Shaping a minibinder for an archaeal START domain protein

Our target was a coenzyme Q-binding protein COQ10 START domain-containing protein from a Nitrososphaerota archaeon. The site lay along a helical stretch and the neighboring strands and loops.

Target sequence: MAKFDVDIFVSSNSVKLFELATDFENFNRFSPAQIKEISIVEQSDKEIITNEILTFNTIFKNVEIKQKTKHLVNYPKTITSEVIEGPFKKTVLEISFSDTETQTKISVKADVKIGLKYAILSPLIGRLYKGIVTGLIYKMNNVIMNDEKI

Starting binder, 66 residues: MDELEELVASLQEQLKEQDKLVLEQYKQSGNGENEQMLDYLQDAKDTYAAAEAIKKKIRKLRKESQ

In silico complex, binder last:
């Protein structure tokens, strides 16, 4: 298992960031190298289920992972995402958005589930997940800032 | 064991590429808090060291199993 907890501070409006973070079918704007496809399979008032294809392509190895994720959306404060199908099943990501005096604070808590066969890799996989989430958050901030500069 | 060693090498490459992307996005964000990125870079440095340690463990286990 790999767990992390990180606070990220950005200048964009917290509600706008939340709206981007839950706009799953338009995640292509953020061009995360690891997300090949994401689509909404089911949607209700507070629950969204997505299918995604993740890729990890290197000069050594190309890996493609299919998974299904359930997102509990508490607008505009909290997103809790659980992998319900795939090799990382039961992985949980909790993202909370709050305001400081001058910035938006985004708190990320993750518990990445990794099978016993690959447990020795947990520090690397957990850190990669943290890097992917951190990069997406900065990218979302950049998209908002660029839209506001017009 | 060879599969695990390949996965470590793949993860090392992915980590380095992802960290470059994070730094690029951070610089574009115009964030004023340099401490936030210093903590990120220290975490990256620690992870690169962990990757080398994991490679040594895998090689040791492979050697003991042969």
């Amino acid at each position: 298992m790999a767990k992390f907890d990180v606070d990220i501070f950005v200048s964009s409006n917290s509600v706008k960031l939340f709206e981007l973070a839950t706009d799953f079918e338009n995640f292509n704007r953020f061009s995360p190298a690891q997300i090949k496809e994401i689509s909404i399979v089911e949607q209700s008032d507070k629950e969204i289920i997505t299918n995604e294809i993740l890729t990890f392509n290197t000069i050594f190895k190309n890996v493609e992972i299919k998974q299904k994720t359930k997102h509990l959306v508490n607008y505009p404060k909290t997103i809790t995402s659980e992998v319900i199908e795939g090799p990382f099943k039961k992985t949980v990501l909790e993202i909370s958005f709050s305001d400081t005096e001058t910035q938006t604070k985004i708190s990320v808590k993750a518990d990445v589930k990794i099978g016993l066969k690959y447990a020795i890799l947990s520090p690397l996989i957990g850190r990669l997940y943290k890097g992917i989430v951190t990069g997406l958050i900065y990218k979302m901030n950049n998209v908002i800032m660029n839209d506001e500069k017009i | 064991m060879d599969e695990l060693e390949e996965l470590v090498a793949s993860l090392q490459e992915q980590l380095k590429e992802q960290d470059k992307l994070v730094l690029e996005q951070y610089k574009q964000s115009g964030n004023g808090e340099n401490e936030q990125m210093l903590d990120y870079l220290q975490d990256a440095k620690d992870t690169y060291a962990a990757a080398e340690a994991i490679k040594k463990k895998i090689r040791k286990l492979r050697k003991e199993s042969q």

The binder's two helices lay against the target's Leu121, Leu124, Arg127 and Leu128 and reached Tyr138. No binder here was made or tested; all structures and binding effects were computed. Each trial applied swaps to the best design so far, the template. Swapped residues always belonged to the binder, and the residues they touched to the target.

The first trial swapped leucine 4 to tyrosine and glutamine 14 to tyrosine. Leu4 had rested on Tyr118 and Leu121, while Gln14 touched Phe56, Thr58, Leu128 and the Asn57 backbone. Relative to the template, predicted binding deteriorated sharply. Tyr4 added Lys117, Tyr14 turned toward Ser31 and Gln34, and the binder shifted, losing its Leu11 packing. The rings may have pried the helix from its seat.

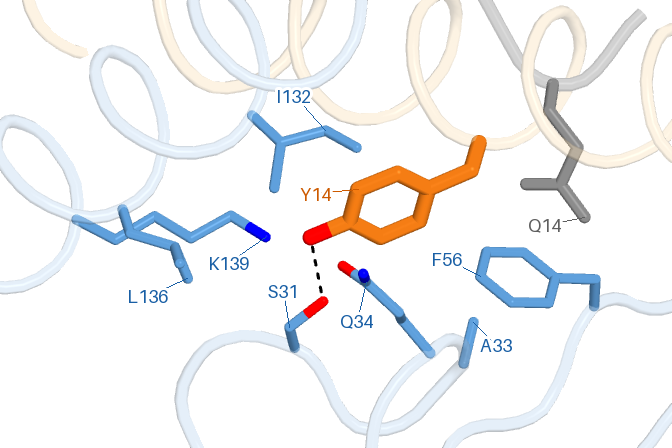
Glutamine 14 to tyrosine near Ser31, Gln34 and Phe56, with the old side chain gray, the new one orange and target residues blue. These views use one predicted model apiece and draw its polar contacts as dashes; the discussion ignores those that don't recur across predictions.

Next came leucine 7 to phenylalanine, serine 29 to aspartate and alanine 51 to valine. Leu7 had touched Lys61, Tyr118 and Leu121, Ser29 the residue Asn142, and Ala51 Leu124. The set was highly unfavorable for modelled binding. Phe7 traded Lys61 and Tyr118 for Thr58, Asp29 hydrogen-bonded to Asn141, and Val51 kept Leu124. Extra bulk possibly disturbed the neighboring packing.

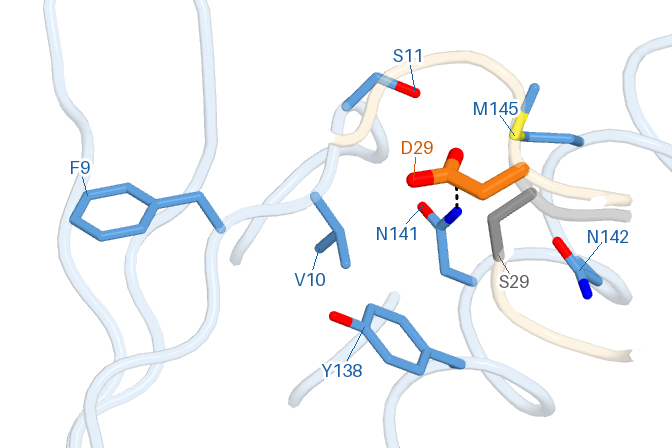
Serine 29 to aspartate beside Tyr138, Asn141 and Asn142.

Trial three swapped glutamate 13 to arginine, glutamine 25 to leucine and serine 29 to alanine. Glu13 had met Thr58 and the Ile59 backbone, Gln25 had lain on Tyr138 and Lys139, and both Gln25 and Ser29 had hydrogen-bonded to Asn142. The thing to know about these swaps is that they strengthened the predicted interaction, making this the new template. Arg13 lay against Ile59, Leu25 covered Gly135 and Lys139, and Ala29 only grazed the target. Leucine plausibly suited the surface exposed at that glycine, though the credit was shared.

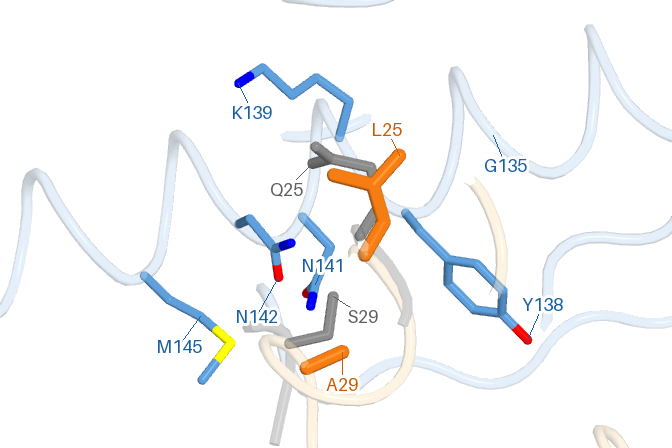
Glutamine 25 to leucine and serine 29 to alanine, with Gly135, Lys139 and Asn142.

Then we had glutamine 18 to valine, glycine 32 to alanine and glutamate 35 to glutamine. Only Gln18 had made steady contact, with Leu128, Gly131 and Ile132. The change seemed to do nothing to predicted binding. Val18 kept those partners without the hydrogen bond to the Gly131 backbone, suggesting that the bond was dispensable.

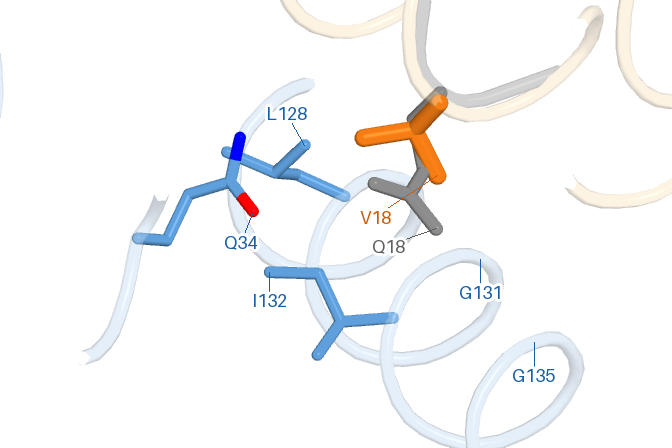
Glutamine 18 to valine against Leu128, Gly131 and Ile132.

Trial five swapped leucine 21 to arginine and threonine 47 to serine. Leu21 had no steady partner, and Thr47 leaned on Arg127. Now, when it came to this pair, computed binding stayed about where it was. Arg21 merely brushed the target and Ser47 still reached Arg127, so threonine's methyl group probably added little.

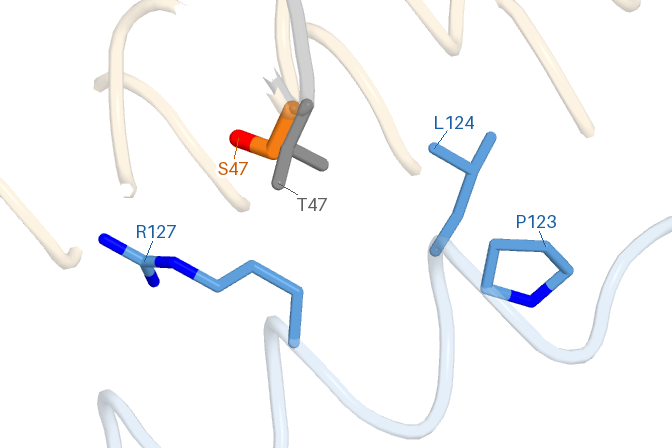
Threonine 47 to serine near Pro123, Leu124 and Arg127.

Trial six combined glutamine 14 to asparagine, glutamine 18 to valine and tyrosine 26 to glutamine. Gln14 had touched Asn57 and Leu128, Gln18 the patch around Gly131, and Tyr26 the ring of Tyr138. The modelled binder was likely on par with the template. Those partners were retained, and Asn14 added a hydrogen bond to Gln34. Apparently Tyr138 did not require an aromatic partner at binder position 26.

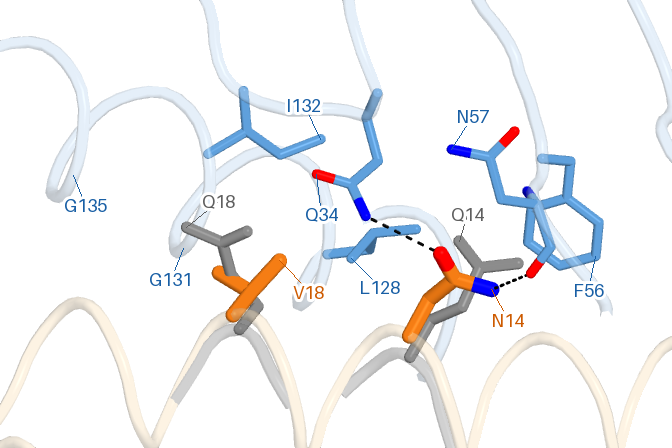
Glutamine 18 to valine and glutamine 14 to asparagine, with Gln34, Asn57 and Leu128.

The seventh trial swapped leucine 15 to glutamine, alanine 29 to valine and aspartate 43 to asparagine. Leu15 had spanned Leu124, Arg127 and Leu128, Ala29 had skimmed Asn142, and Asp43 had formed salt bridges with Arg127 and Lys130. Predicted binding deteriorated steeply. Val29 reached Tyr138, but Gln15 left both leucines and neutral Asn43 held only Arg127. Lost hydrophobic cover and lost charge pairing were both plausible causes.

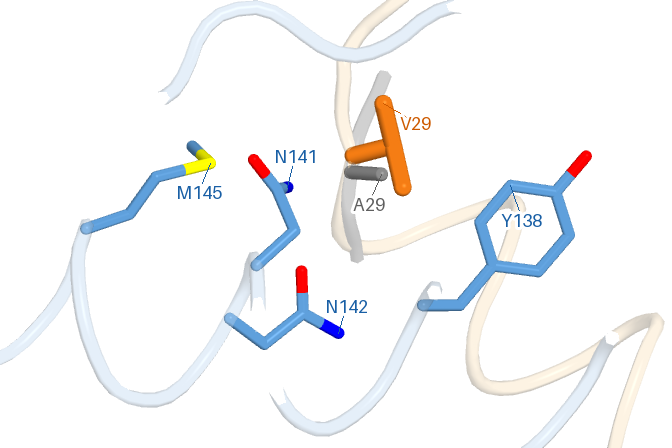
Alanine 29 to valine among Tyr138, Asn142 and Met145.

Trial eight brought leucine 4 to phenylalanine, tyrosine 26 to tryptophan and alanine 44 to serine. Leu4 had sat on Ile120 and Leu121, Tyr26 on Tyr138, and Ala44 just within reach of Arg127. These swaps were unfavorable for computed binding. Phe4 moved to Tyr118 while the other two kept their partners. The binder's Leu11 and Leu15 lost leucine contacts, perhaps because a larger ring lifted the helix.

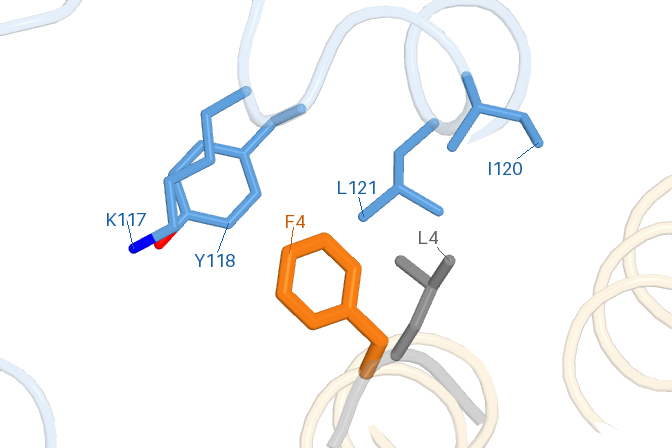
Leucine 4 to phenylalanine near Tyr118, Ile120 and Leu121.

Leucine 4 to phenylalanine returned in trial nine, with aspartate 19 to glutamate and alanine 51 to leucine. Besides Leu4's packing, this involved Asp19's salt bridge to Arg127 and Ala51's contact with Leu124. These swaps weakened the predicted interaction. The binder shifted, Phe4 met Ile114, Tyr118 and Ile125, Leu51 added Leu128, and Glu19 had no steady partner. Keeping the charge was apparently not enough to keep the bridge.

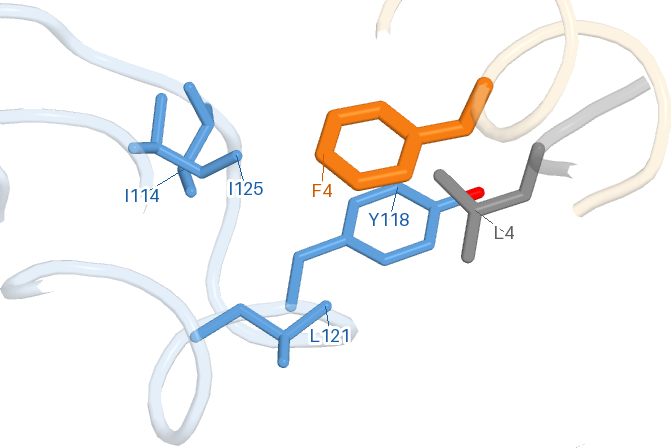
Leucine 4 to phenylalanine with Ile114, Tyr118 and Ile125, the old binder laid onto the new pose.

Trial ten swapped glutamate 6 to tryptophan and aspartate 43 to glutamine. Glu6 had touched Phe60, and Asp43 had paired with Arg127 and Lys130. The change seemed to hurt predicted binding badly. The binder could not be placed reliably, so contacts offered no explanation, although this was another setback involving the loss of Asp43's charge.

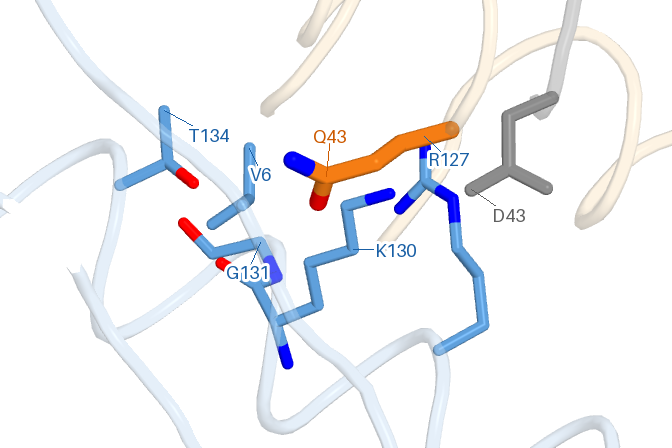
Aspartate 43 to glutamine near Arg127 and Lys130, laid onto the earlier design's pose.

Next were leucine 7 to valine, valine 8 to tyrosine and tyrosine 40 to aspartate. Leu7 had touched Tyr118 and Leu121, Val8 had grazed Leu121 and Leu124, and Tyr40 had covered Arg127, Gly131 and Thr134. Here, modelled binding got worse. Val7 kept its partners, Tyr8 settled on both leucines, and Asp40 formed salt bridges with Arg127 and Lys130. The new charge pairs may not have repaid the loss of the ring.

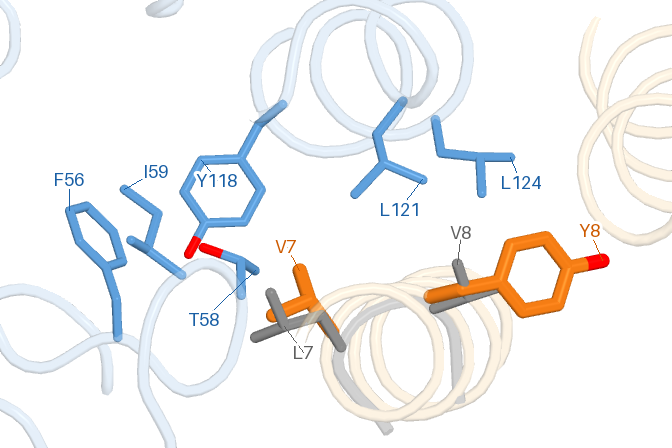
Leucine 7 to valine and valine 8 to tyrosine, with Tyr118, Leu121 and Leu124.

Trial twelve swapped leucine 11 to arginine and alanine 44 to tryptophan. Leu11 had nestled among Leu121, Leu124 and Ile125, while Ala44 hardly reached Arg127. By prediction, this was likely a far poorer binder than the template. No dependable pose emerged. Burying a charge among hydrophobic side chains is costly, but the bulky tryptophan could also have been responsible.

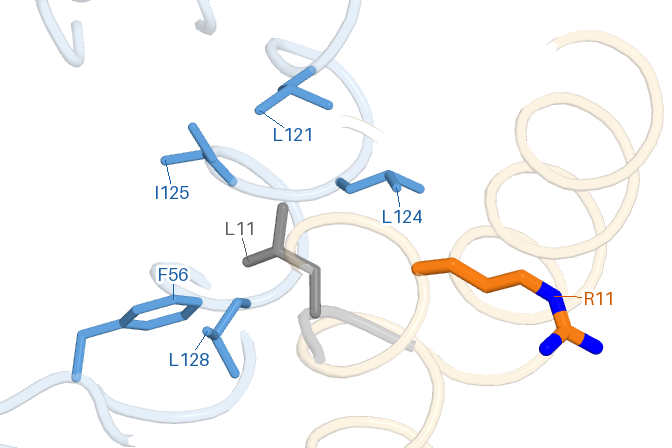
Leucine 11 to arginine among Leu121, Leu124 and Ile125, laid onto the earlier design's pose.

Then came valine 22 to leucine, tyrosine 26 to valine and isoleucine 54 to glutamine. Val22 and Tyr26 had touched Tyr138, and Ile54 had bridged Ile120 and Leu124. Computed binding deteriorated greatly. Leu22 moved to Thr134 and Val26 stayed on Tyr138, while Gln54 and the binder's Leu15 both left Leu124. Uncovering that leucine may have been the cost.

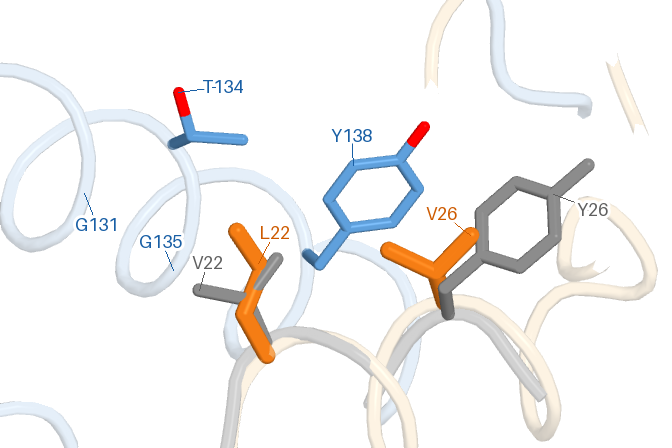
Valine 22 to leucine and tyrosine 26 to valine, with Thr134 and Tyr138.

Trial fourteen swapped leucine 25 to tryptophan, asparagine 31 to leucine and tyrosine 40 to phenylalanine. Leu25 had covered Gly135 and Lys139, Asn31 had no steady partner, and Tyr40 had lain over Arg127, Gly131 and Thr134. The set was roughly neutral for predicted binding. Trp25 kept leucine's contacts, Leu31 found Val10 and Tyr138, and Phe40 retained Arg127. There seemed to be room at position 25, and little need for the hydroxyl at 40.

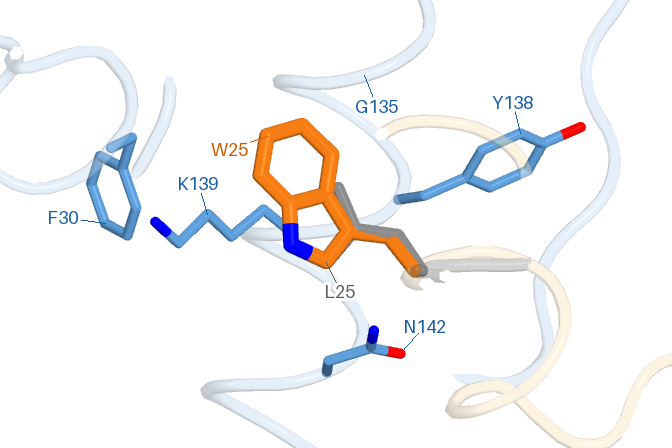
Leucine 25 to tryptophan over Gly135, Tyr138 and Lys139.

Trial fifteen paired glutamate 6 to isoleucine with glutamine 14 to asparagine. Glu6 had rested on Phe60, and Gln14 on Leu128 and the Asn57 backbone. This pair strengthened the modelled interaction and became the template. Ile6 stayed on Phe60, Asn14 added Phe56, and the binder's Ala9 and Ser10 engaged Ile59. Isoleucine probably suited an aromatic neighbor better than a carboxylate did. Asn14 had already appeared in a neutral trial, but neither swap was tried alone.

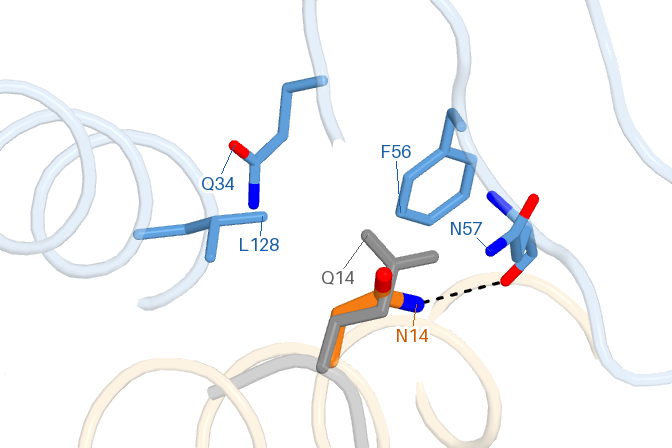
Glutamine 14 to asparagine with Phe56, Asn57 and Leu128.

Next came glutamine 36 to arginine and isoleucine 54 to leucine. Gln36 had lain against Ile8 and Phe9, hydrogen-bonding to the latter's backbone, and Ile54 had touched Ile120 and Leu124. The change seemed to hurt severely in the prediction. With the binder's placement uncertain, the cause stayed open; either the strand hydrogen bond or isoleucine's shape might have mattered.

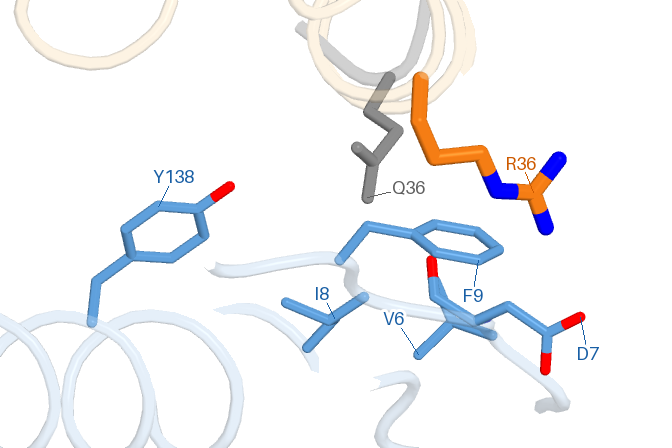
Glutamine 36 to arginine beside Ile8 and Phe9, laid onto the earlier design's pose.

Trial seventeen swapped leucine 15 to methionine and leucine 21 to arginine. Leu15 had spanned Leu124, Arg127 and Leu128, and in this template Leu21 touched Lys139. With this pair, predicted binding got worse. Met15 kept the same partners, Arg21 hydrogen-bonded to the Phe30 backbone, and the binder's Ile54 left Ile120. Arg21 had been tolerated on the earlier template, which tentatively pointed to the more flexible methionine.

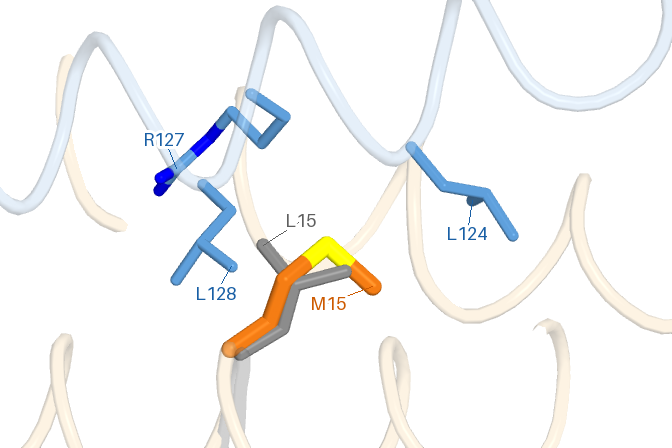
Leucine 15 to methionine against Leu124, Arg127 and Leu128.

Trial eighteen swapped leucine 4 to methionine, isoleucine 6 to lysine and leucine 25 to isoleucine. Leu4 had touched Ile120 and Leu121, Ile6 the ring of Phe60, and Leu25 the surface of Gly135, Tyr138 and Lys139. The modelled result was likely a much poorer binder than the template. It found no trustworthy pose, and with three hydrophobic contacts altered together, no swap could be singled out.

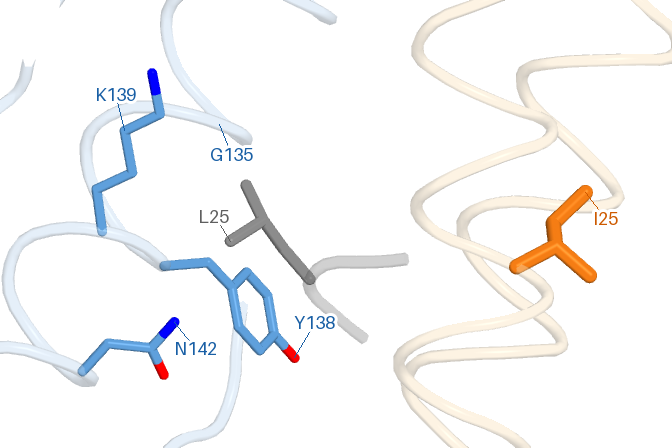
Leucine 25 to isoleucine near Gly135, Tyr138 and Lys139, laid onto the earlier design's pose.

The best design, then, came from trial fifteen, carrying Ile6, Arg13, Asn14, Leu25 and Ala29. It was predicted to bind far better than the start, with a confidently modelled interface.

Final binder: MDELEILVASLQRNLKEQDKLVLELYKQAGNGENEQMLDYLQDAKDTYAAAEAIKKKIRKLRKESQ

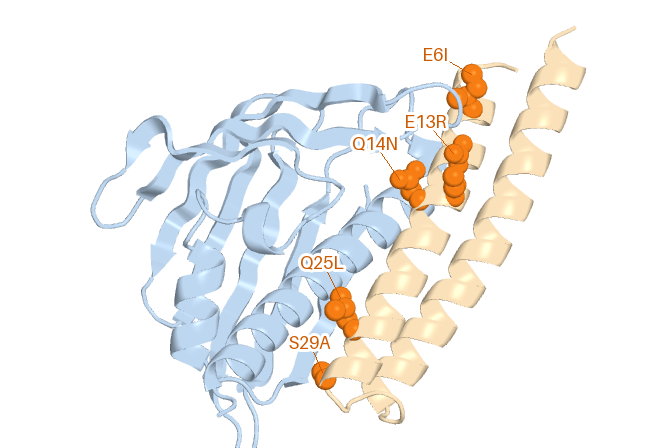
The final complex, with the target pale blue, the binder pale orange and side chains that differ from the start as orange spheres.

So what did this target want? With the caution that swaps always came in groups, the predictions favored binder leucines at 4, 7, 11 and 15, with Ala51 and Ile54, over the target's hydrophobic stretch from Tyr118 to Leu128. They favored aspartates at 19 and 43 facing Arg127, the latter also reaching Lys130, and an aromatic ring at 40. Toward the edges, they favored isoleucine at 6 against Phe60, a small amide at 14 by the Asn57 backbone, leucine at 25 over Gly135, and Gln36 along the Phe9 strand.

Binder positions 18 and 47 looked more forgiving. What the predictions advised against was placing rings at 4 or 7, putting polar or charged groups at 11, 15 or 54, and neutralizing Asp43.